A binder at this site must cover a largely nonpolar helical surface while also accommodating the charged side chains and exposed backbone of the neighbouring loops. Burying the first is favorable, whereas burying the second costs water contacts that have to be replaced. The target is a Myb-like domain-containing protein from Talaromyces sect. Islandici, and the binder is a nanobody. All structures and outcomes here are model predictions, and none has been checked by experiment.

Target sequence: MAHGSKWTREQHRYIIIMKLGTNYLWREIADRFREKFPKTTVNGKDCESKFNKELKFGAERFWVEDFKRDGTIPEGDDAGRIIGLLVLWLGELPLENREL

Starting nanobody: QVQLVESGGGVVQPGRSLRLSCAASGSTFTIYNVGWYRQAPGKQRELVASIIVKRGTKNYADSVKGRFTISRDNSKNTMYLQMNSLKPEDTAVYYCYAYAKVYPPGGPDIKDLYWGQGTQVTVSS

Here is the predicted structure of the unmutated complex.
Amino acid sequence: MAHGSKWTREQHRYIIIMKLGTNYLWREIADRFREKFPKTTVNGKDCESKFNKELKFGAERFWVEDFKRDGTIPEGDDAGRIIGLLVLWLGELPLENREL
Amino acid sequence: QVQLVESGGGVVQPGRSLRLSCAASGSTFTIYNVGWYRQAPGKQRELVASIIVKRGTKNYADSVKGRFTISRDNSKNTMYLQMNSLKPEDTAVYYCYAYAKVYPPGGPDIKDLYWGQGTQVTVSS
Repeated sequence: MAHGSKWTREQHRYIIIMKLGTNYLWREIADRFREKFPKTTVNGKDCESKFNKELKFGAERFWVEDFKRDGTIPEGDDAGRIIGLLVLWLGELPLENREL
Repeated sequence: QVQLVESGGGVVQPGRSLRLSCAASGSTFTIYNVGWYRQAPGKQRELVASIIVKRGTKNYADSVKGRFTISRDNSKNTMYLQMNSLKPEDTAVYYCYAYAKVYPPGGPDIKDLYWGQGTQVTVSS
């Protein structure tokens, strides 16, 4: 997938989860993004821009922050889905890189 | 530290049921969220079911809705996954997890994710 075309919901969630749930720098997030989503050319600047211009204002950003604080998950399928992905994806990472 | 131990896996025929257990133990802890995920060979891990402890709210993957039920016994720090109407595509290693805060003596409280060792479920015709 070329960066400049469309981002999937899963890719958005990956950026949100990696930014809020890890201590990785944007460059490191992009490296892992390309591993997770082959055929993409996303770099650190792309991830940072997408997050700062769009994703940080959405409900899912706040749901992740609420979960980090005390495990709270709002009702609704979308909240359950992003937190489920958070648990799965952070579980794939070294303990020292998780920020919960 | 929180230690999670799964049990109840096995080999069953399609259409049958299994009940998985996950027992939590360790030093003093507060559990925020518990659940199950699974991983079949060559596939990505999939979140199966979870419970938000504070509210008791349960969430399920679409692939298991109506067939699987997650529950928790507060008195025993144990959660369960009742798996009915099992299909070959449910074959996987099932892991429990917990998101919990622990209270180490002389240190700050720690929030982290804890995982079990996994239990194999095989559904074969």

Numbering runs sequentially along each chain and follows no antibody scheme. The nanobody's CDR1 and CDR2 loops meet the target around Phe67 to Ile73, its framework covers the helix bearing Gly84, Val87 and Leu88, and CDR3 spans both regions and reaches Arg98 and Leu100. Each trial edits the working design, the best so far, and is compared with it.

## Trial 1: Lys111Leu

Lys111, in CDR3, hydrogen-bonds to the backbone of target Lys68 and Arg69. Replacing it with leucine is expected to hurt greatly. The model cannot place the variant reliably, perhaps because leucine has no polar group to offer that backbone. Lysine stays.

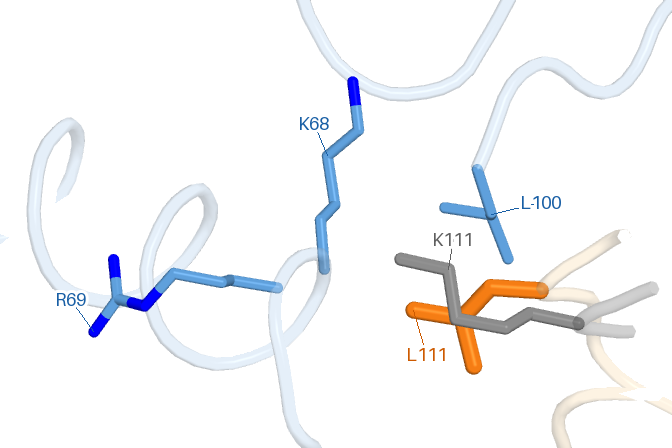
Lys111Leu near target Lys68, Arg69 and Leu100, with the old side chain gray, the new one orange and target residues blue, as in all close-ups. Throughout, dashed lines are the polar contacts of just the one model drawn; the text counts only contacts that most of the models share.

## Trial 2: Leu113Tyr

This edit enlarges a CDR3 side chain that rests against target Val87 and Leu100. It is expected to hurt badly and is dropped. No dependable binding geometry emerges; a rigid ring with a polar tip may not fit between these aliphatic residues.

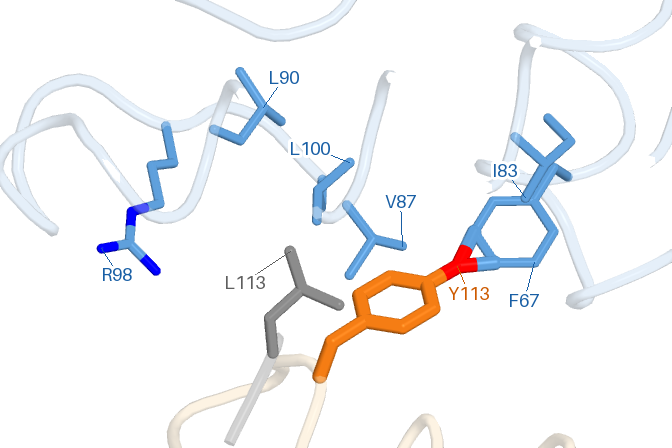
Leu113Tyr among target Phe67, Ile83, Val87, Leu90, Arg98 and Leu100.

## Trial 3: Asp112Tyr

Asp112 of CDR3 forms a salt bridge with target Arg98. Tyrosine here is expected to hurt, so aspartate remains. The variant's placement is uncertain, and either the lost charge or the added bulk could be responsible.

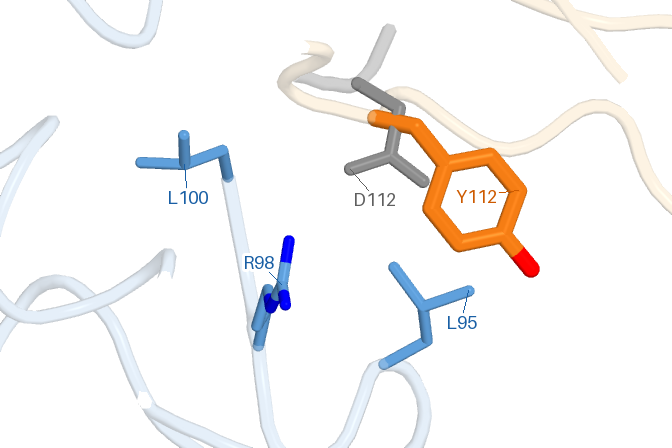
Asp112Tyr beside target Leu95, Arg98 and Leu100.

## Trial 4: Tyr99Trp

Tyr99, also in CDR3, lies against target Phe67, Gly71 and Leu100 and hydrogen-bonds to the Lys68 backbone. The change to tryptophan is expected to hurt and is not kept. The complex is poorly defined, plausibly because the larger indole cannot reproduce tyrosine's fit and hydrogen bond together.

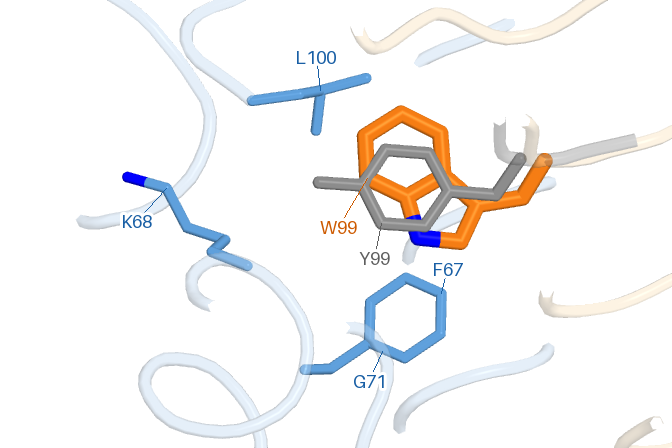
Tyr99Trp with target Phe67, Lys68, Gly71 and Leu100.

## Trial 5: Ile52Asp and Leu113Val

Ile52 in CDR2 contacts target Ile73, while Leu113 contacts Val87 and Leu100. Together the edits are expected to help, and both enter the working design. Asp52 lies against target Thr72 and hydrogen-bonds to it, while Val113 keeps Val87 but loses its close contact with Leu100. The new polar pairing could explain the gain, although neither edit is tried alone.

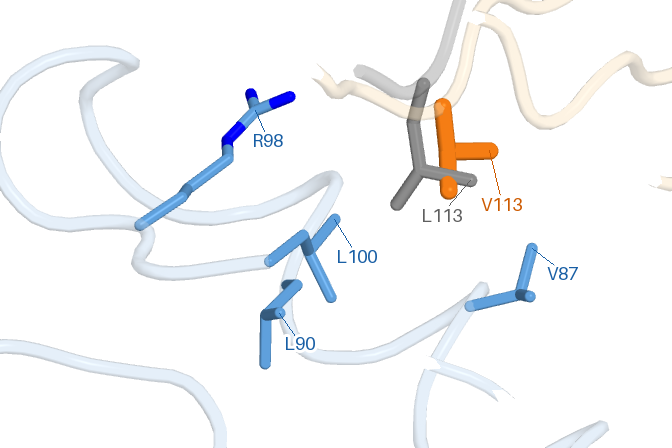
Leu113Val with target Val87, Leu90, Arg98 and Leu100.

## Trial 6: Ser50Lys and Arg55Phe

In CDR2, Ser50 only grazes target Ile73, whereas Arg55 forms a salt bridge with Asp70 and leans on Thr72. The pair is expected to hurt substantially and is discarded. Neither new residue holds a consistent contact, and framework Tyr37 parts from target Gly84. The missing salt bridge or a poorly accommodated lysine may be to blame.

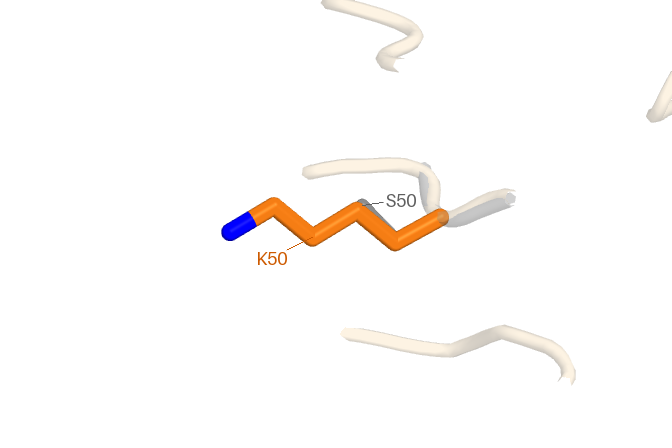
Ser50Lys, with the old binder superposed on the new pose and no target residue close enough to draw.

## Trial 7: Asp52Tyr and Asp112Phe

Two aspartates become aromatic: Asp52, bonded to target Thr72, and Asp112, which now touches Leu95 as well as pairing with Arg98. This is expected to hurt severely, and both aspartates stay. Tyr52 hydrogen-bonds to Asp70 instead, and Phe112 retains only Leu95. Binder Lys65 gains a salt bridge with target Glu75, but Asn33 loses target Phe67 and Tyr99 no longer presses against Lys68, suggesting that the added bulk shifts the interface.

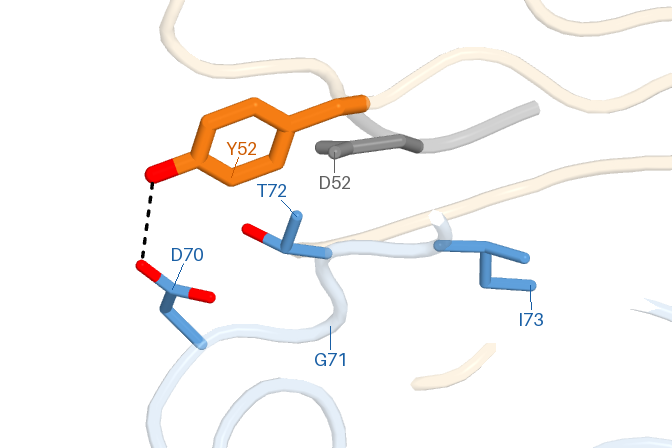
Asp52Tyr beside target Asp70, Gly71, Thr72 and Ile73.

## Trial 8: Asp52Phe and Tyr99Phe

Asp52 hydrogen-bonds to target Thr72, and Tyr99 to the Lys68 backbone while nestling among Phe67, Lys68, Gly71 and Leu100. Phenylalanine at both positions is expected to hurt, so the working design stands. Phe52 merely brushes the target loop; Phe99 keeps the ring's neighbours but lacks the hydroxyl. Both hydrogen bonds disappear, and their costs cannot be separated.

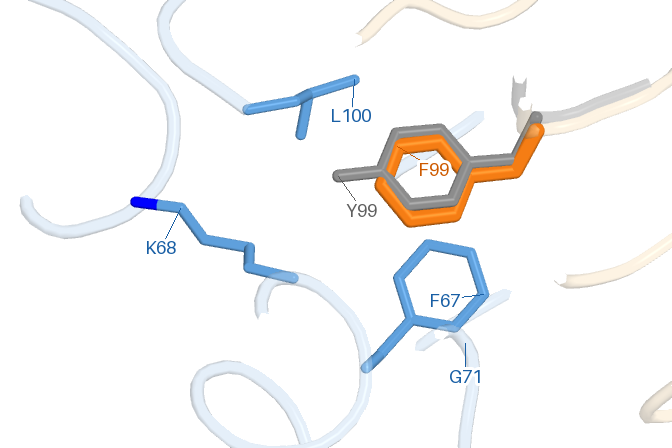
Tyr99Phe with target Phe67, Lys68, Gly71 and Leu100.

## Trial 9: Tyr99Ile

Isoleucine replaces the ring that sits among target Phe67, Lys68, Gly71 and Leu100. The edit is expected to hurt greatly and is set aside. With no trustworthy complex to inspect, the likely lesson is that a short, branched side chain cannot supply tyrosine's flat surface and reach, however hydrophobic it is.

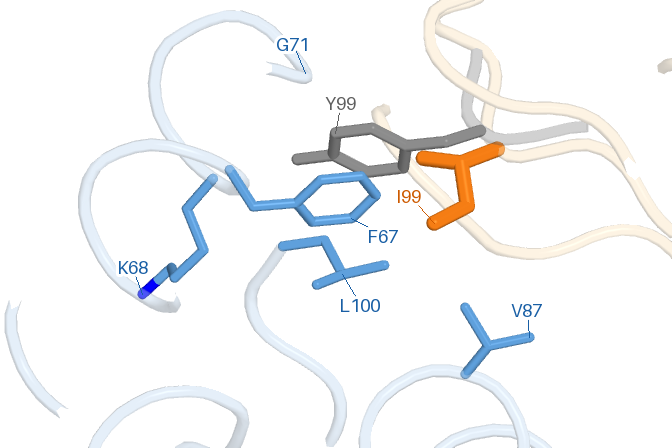
Tyr99Ile with target Phe67, Lys68, Gly71, Val87 and Leu100.

## Trial 10: Lys111Val

In the working design, Lys111 hydrogen-bonds to the backbone of target Lys68 and touches Leu100. Valine is expected to hurt, and lysine is retained. Val111 preserves the Leu100 contact but not the hydrogen bond. Taken with the leucine variant, this suggests that the position needs lysine's polar tip.

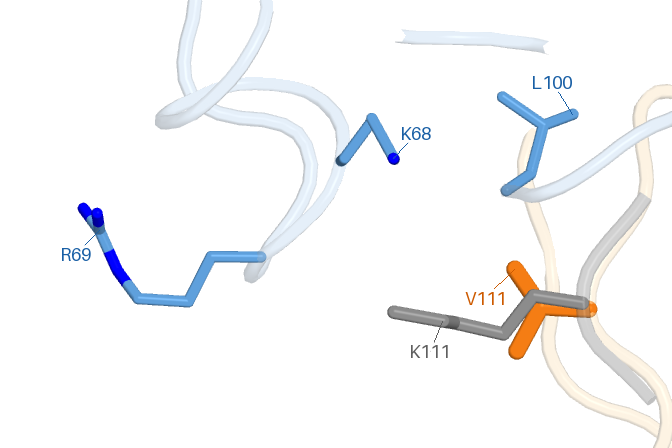
Lys111Val near target Lys68, Arg69 and Leu100.

## Trial 11: Asp52Leu and Asp112Ser

These edits remove the carboxylates that engage target Thr72 and Arg98, respectively. They are expected to make little difference and are not adopted. Leu52 settles against target Gly71, and Ser112 just skims Leu100. Neither aspartate therefore appears indispensable, and the earlier aromatic replacements may have suffered more from shape than from lost charge, though the two edits could offset each other.

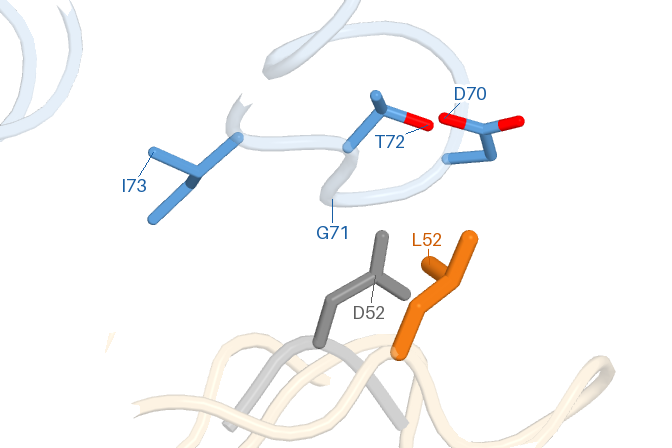
Asp52Leu beside target Asp70, Gly71, Thr72 and Ile73.

## Trial 12: Ser50His and Tyr99Asp

Ser50 sits at the fringe of target Ile73, and Tyr99 fills the space by Phe67, Lys68, Gly71 and Leu100. The combination is expected to hurt badly and goes no further. The model finds no convincing arrangement. A carboxylate would probably be ill suited to the nonpolar surroundings of position 99, but the histidine may contribute too.

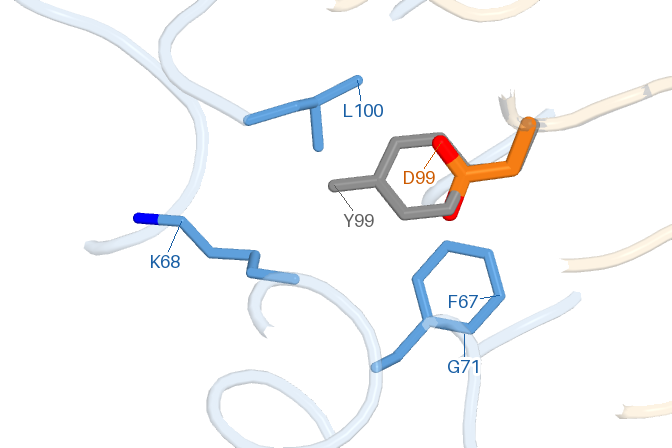
Tyr99Asp, with the variant superposed on the earlier design's pose, near target Phe67, Lys68, Gly71 and Leu100.

## Trial 13: Tyr32Arg and Ser50Asp

Tyr32 of CDR1 rests on target Asp70, while Ser50 makes only glancing contact with Ile73. Charging both is expected to hurt, and neither edit is kept. Arg32 forms a salt bridge with target Asp66, Asp50 finds no lasting partner, and Tyr99 draws away from Lys68 and Gly71. The new ion pair apparently fails to repay that disturbance.

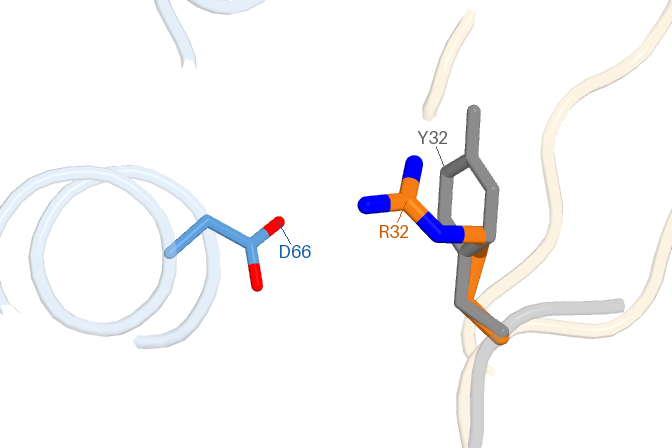
Tyr32Arg, with the old binder superposed on the new pose, near target Asp66.

## Trial 14: Thr57Ser and Tyr99Arg

Thr57 in CDR2 lightly touches target Ile73 and Glu75; Tyr99 has its ring contacts and its bond to the Lys68 backbone. This pair is expected to hurt considerably, leaving the working design unchanged. No reliable pose results. Arginine is the likelier cause, since the other replacements of Tyr99 also fare poorly, but it is not tested separately.

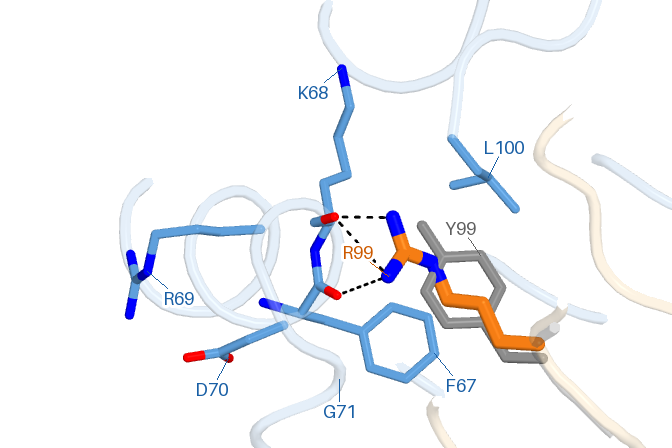
Tyr99Arg with target Phe67, Lys68, Arg69, Asp70, Gly71 and Leu100.

## Trial 15: Lys58Leu and Asn59Ile

In CDR2, Lys58 has no persistent target contact, and Asn59 hydrogen-bonds to the backbone of target Ile73. The two edits are expected to help and are carried forward. Leu58 still has no regular partner, but Ile59 lies against Ile73 and Gly80. Asp52 also gains contact with Ile73, binder Asp62 is no longer close to the like-charged target Asp77, and Val113 loosens from Val87. Better nonpolar burial and less repulsion may outweigh the lost hydrogen bond, though the credit belongs to the pair.

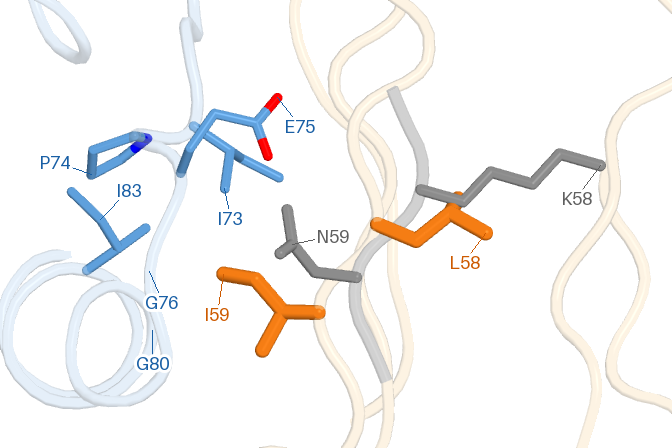
Asn59Ile and Lys58Leu with target Ile73, Pro74, Glu75, Gly76, Gly80 and Ile83.

## Trial 16: Val113Leu

Val113 now scarcely reaches target Val87, Arg98 and Leu100. Returning it to leucine is expected to help greatly, and the edit is kept. Leu113 contacts Val87, Leu90 and Leu100 and makes a backbone hydrogen bond to Arg98. Leucine's extra carbon probably fills a space that valine leaves open and tyrosine overfills. This hints that the gain in trial 5 came from Ile52Asp, although the background has since changed.

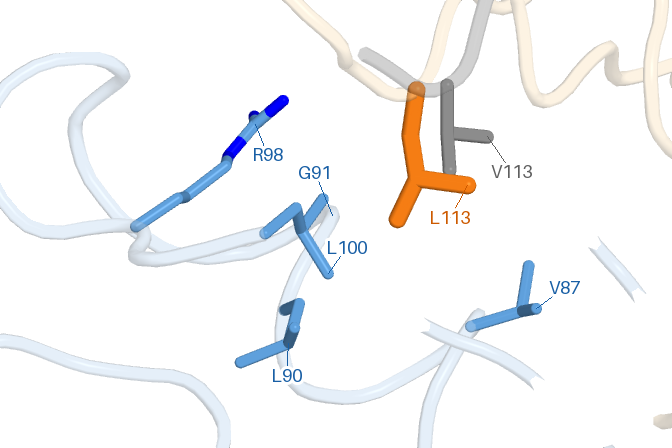
Val113Leu with target Val87, Leu90, Gly91, Arg98 and Leu100.

## The resulting design

The best design overall carries Ile52Asp, Lys58Leu and Asn59Ile. It is predicted to be far better than the start, and its interface is modelled with confidence.

Final nanobody: QVQLVESGGGVVQPGRSLRLSCAASGSTFTIYNVGWYRQAPGKQRELVASIDVKRGTLIYADSVKGRFTISRDNSKNTMYLQMNSLKPEDTAVYYCYAYAKVYPPGGPDIKDLYWGQGTQVTVSS

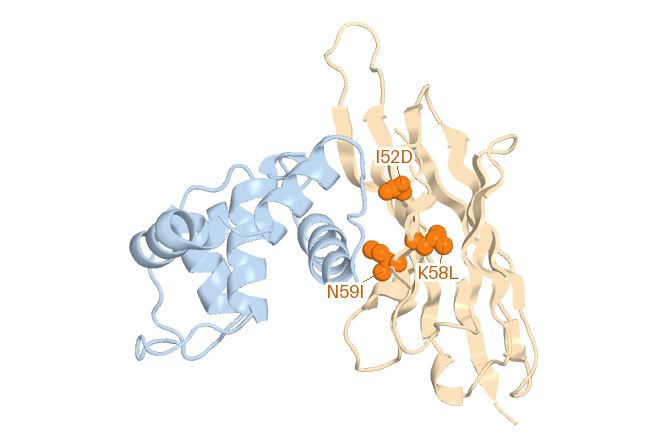
The final complex, with the target pale blue, the binder pale orange and the side chains that differ from the start shown as orange spheres.

The predictions favor a binder anchored by CDR3. It needs tyrosine at 99, with its ring against target Phe67, Gly71 and Leu100; lysine at 111, which joins Tyr99 in hydrogen-bonding to the Lys68 backbone; and leucine at 113, fitted among Val87, Leu90 and Leu100. Framework Tyr37, Arg45, Tyr97 and Trp115, none of them varied, cover the target helix around Val87 and Leu88.

In CDR2, the favored arrangement has a compact residue at 52, here aspartate bonded to the target Ile73 backbone, and isoleucine at 59 against Ile73, Gly80 and Ile83, introduced together with Leu58. Binder Lys54 and Asp112 pair with target Asp70 and Arg98, although the latter salt bridge appears dispensable. The predictions argue against replacing Tyr99, putting aliphatic residues at 111, or placing rings at 112 or 113. On the weaker evidence of paired edits, they also disfavor rings at 52 and larger or charged residues at 50.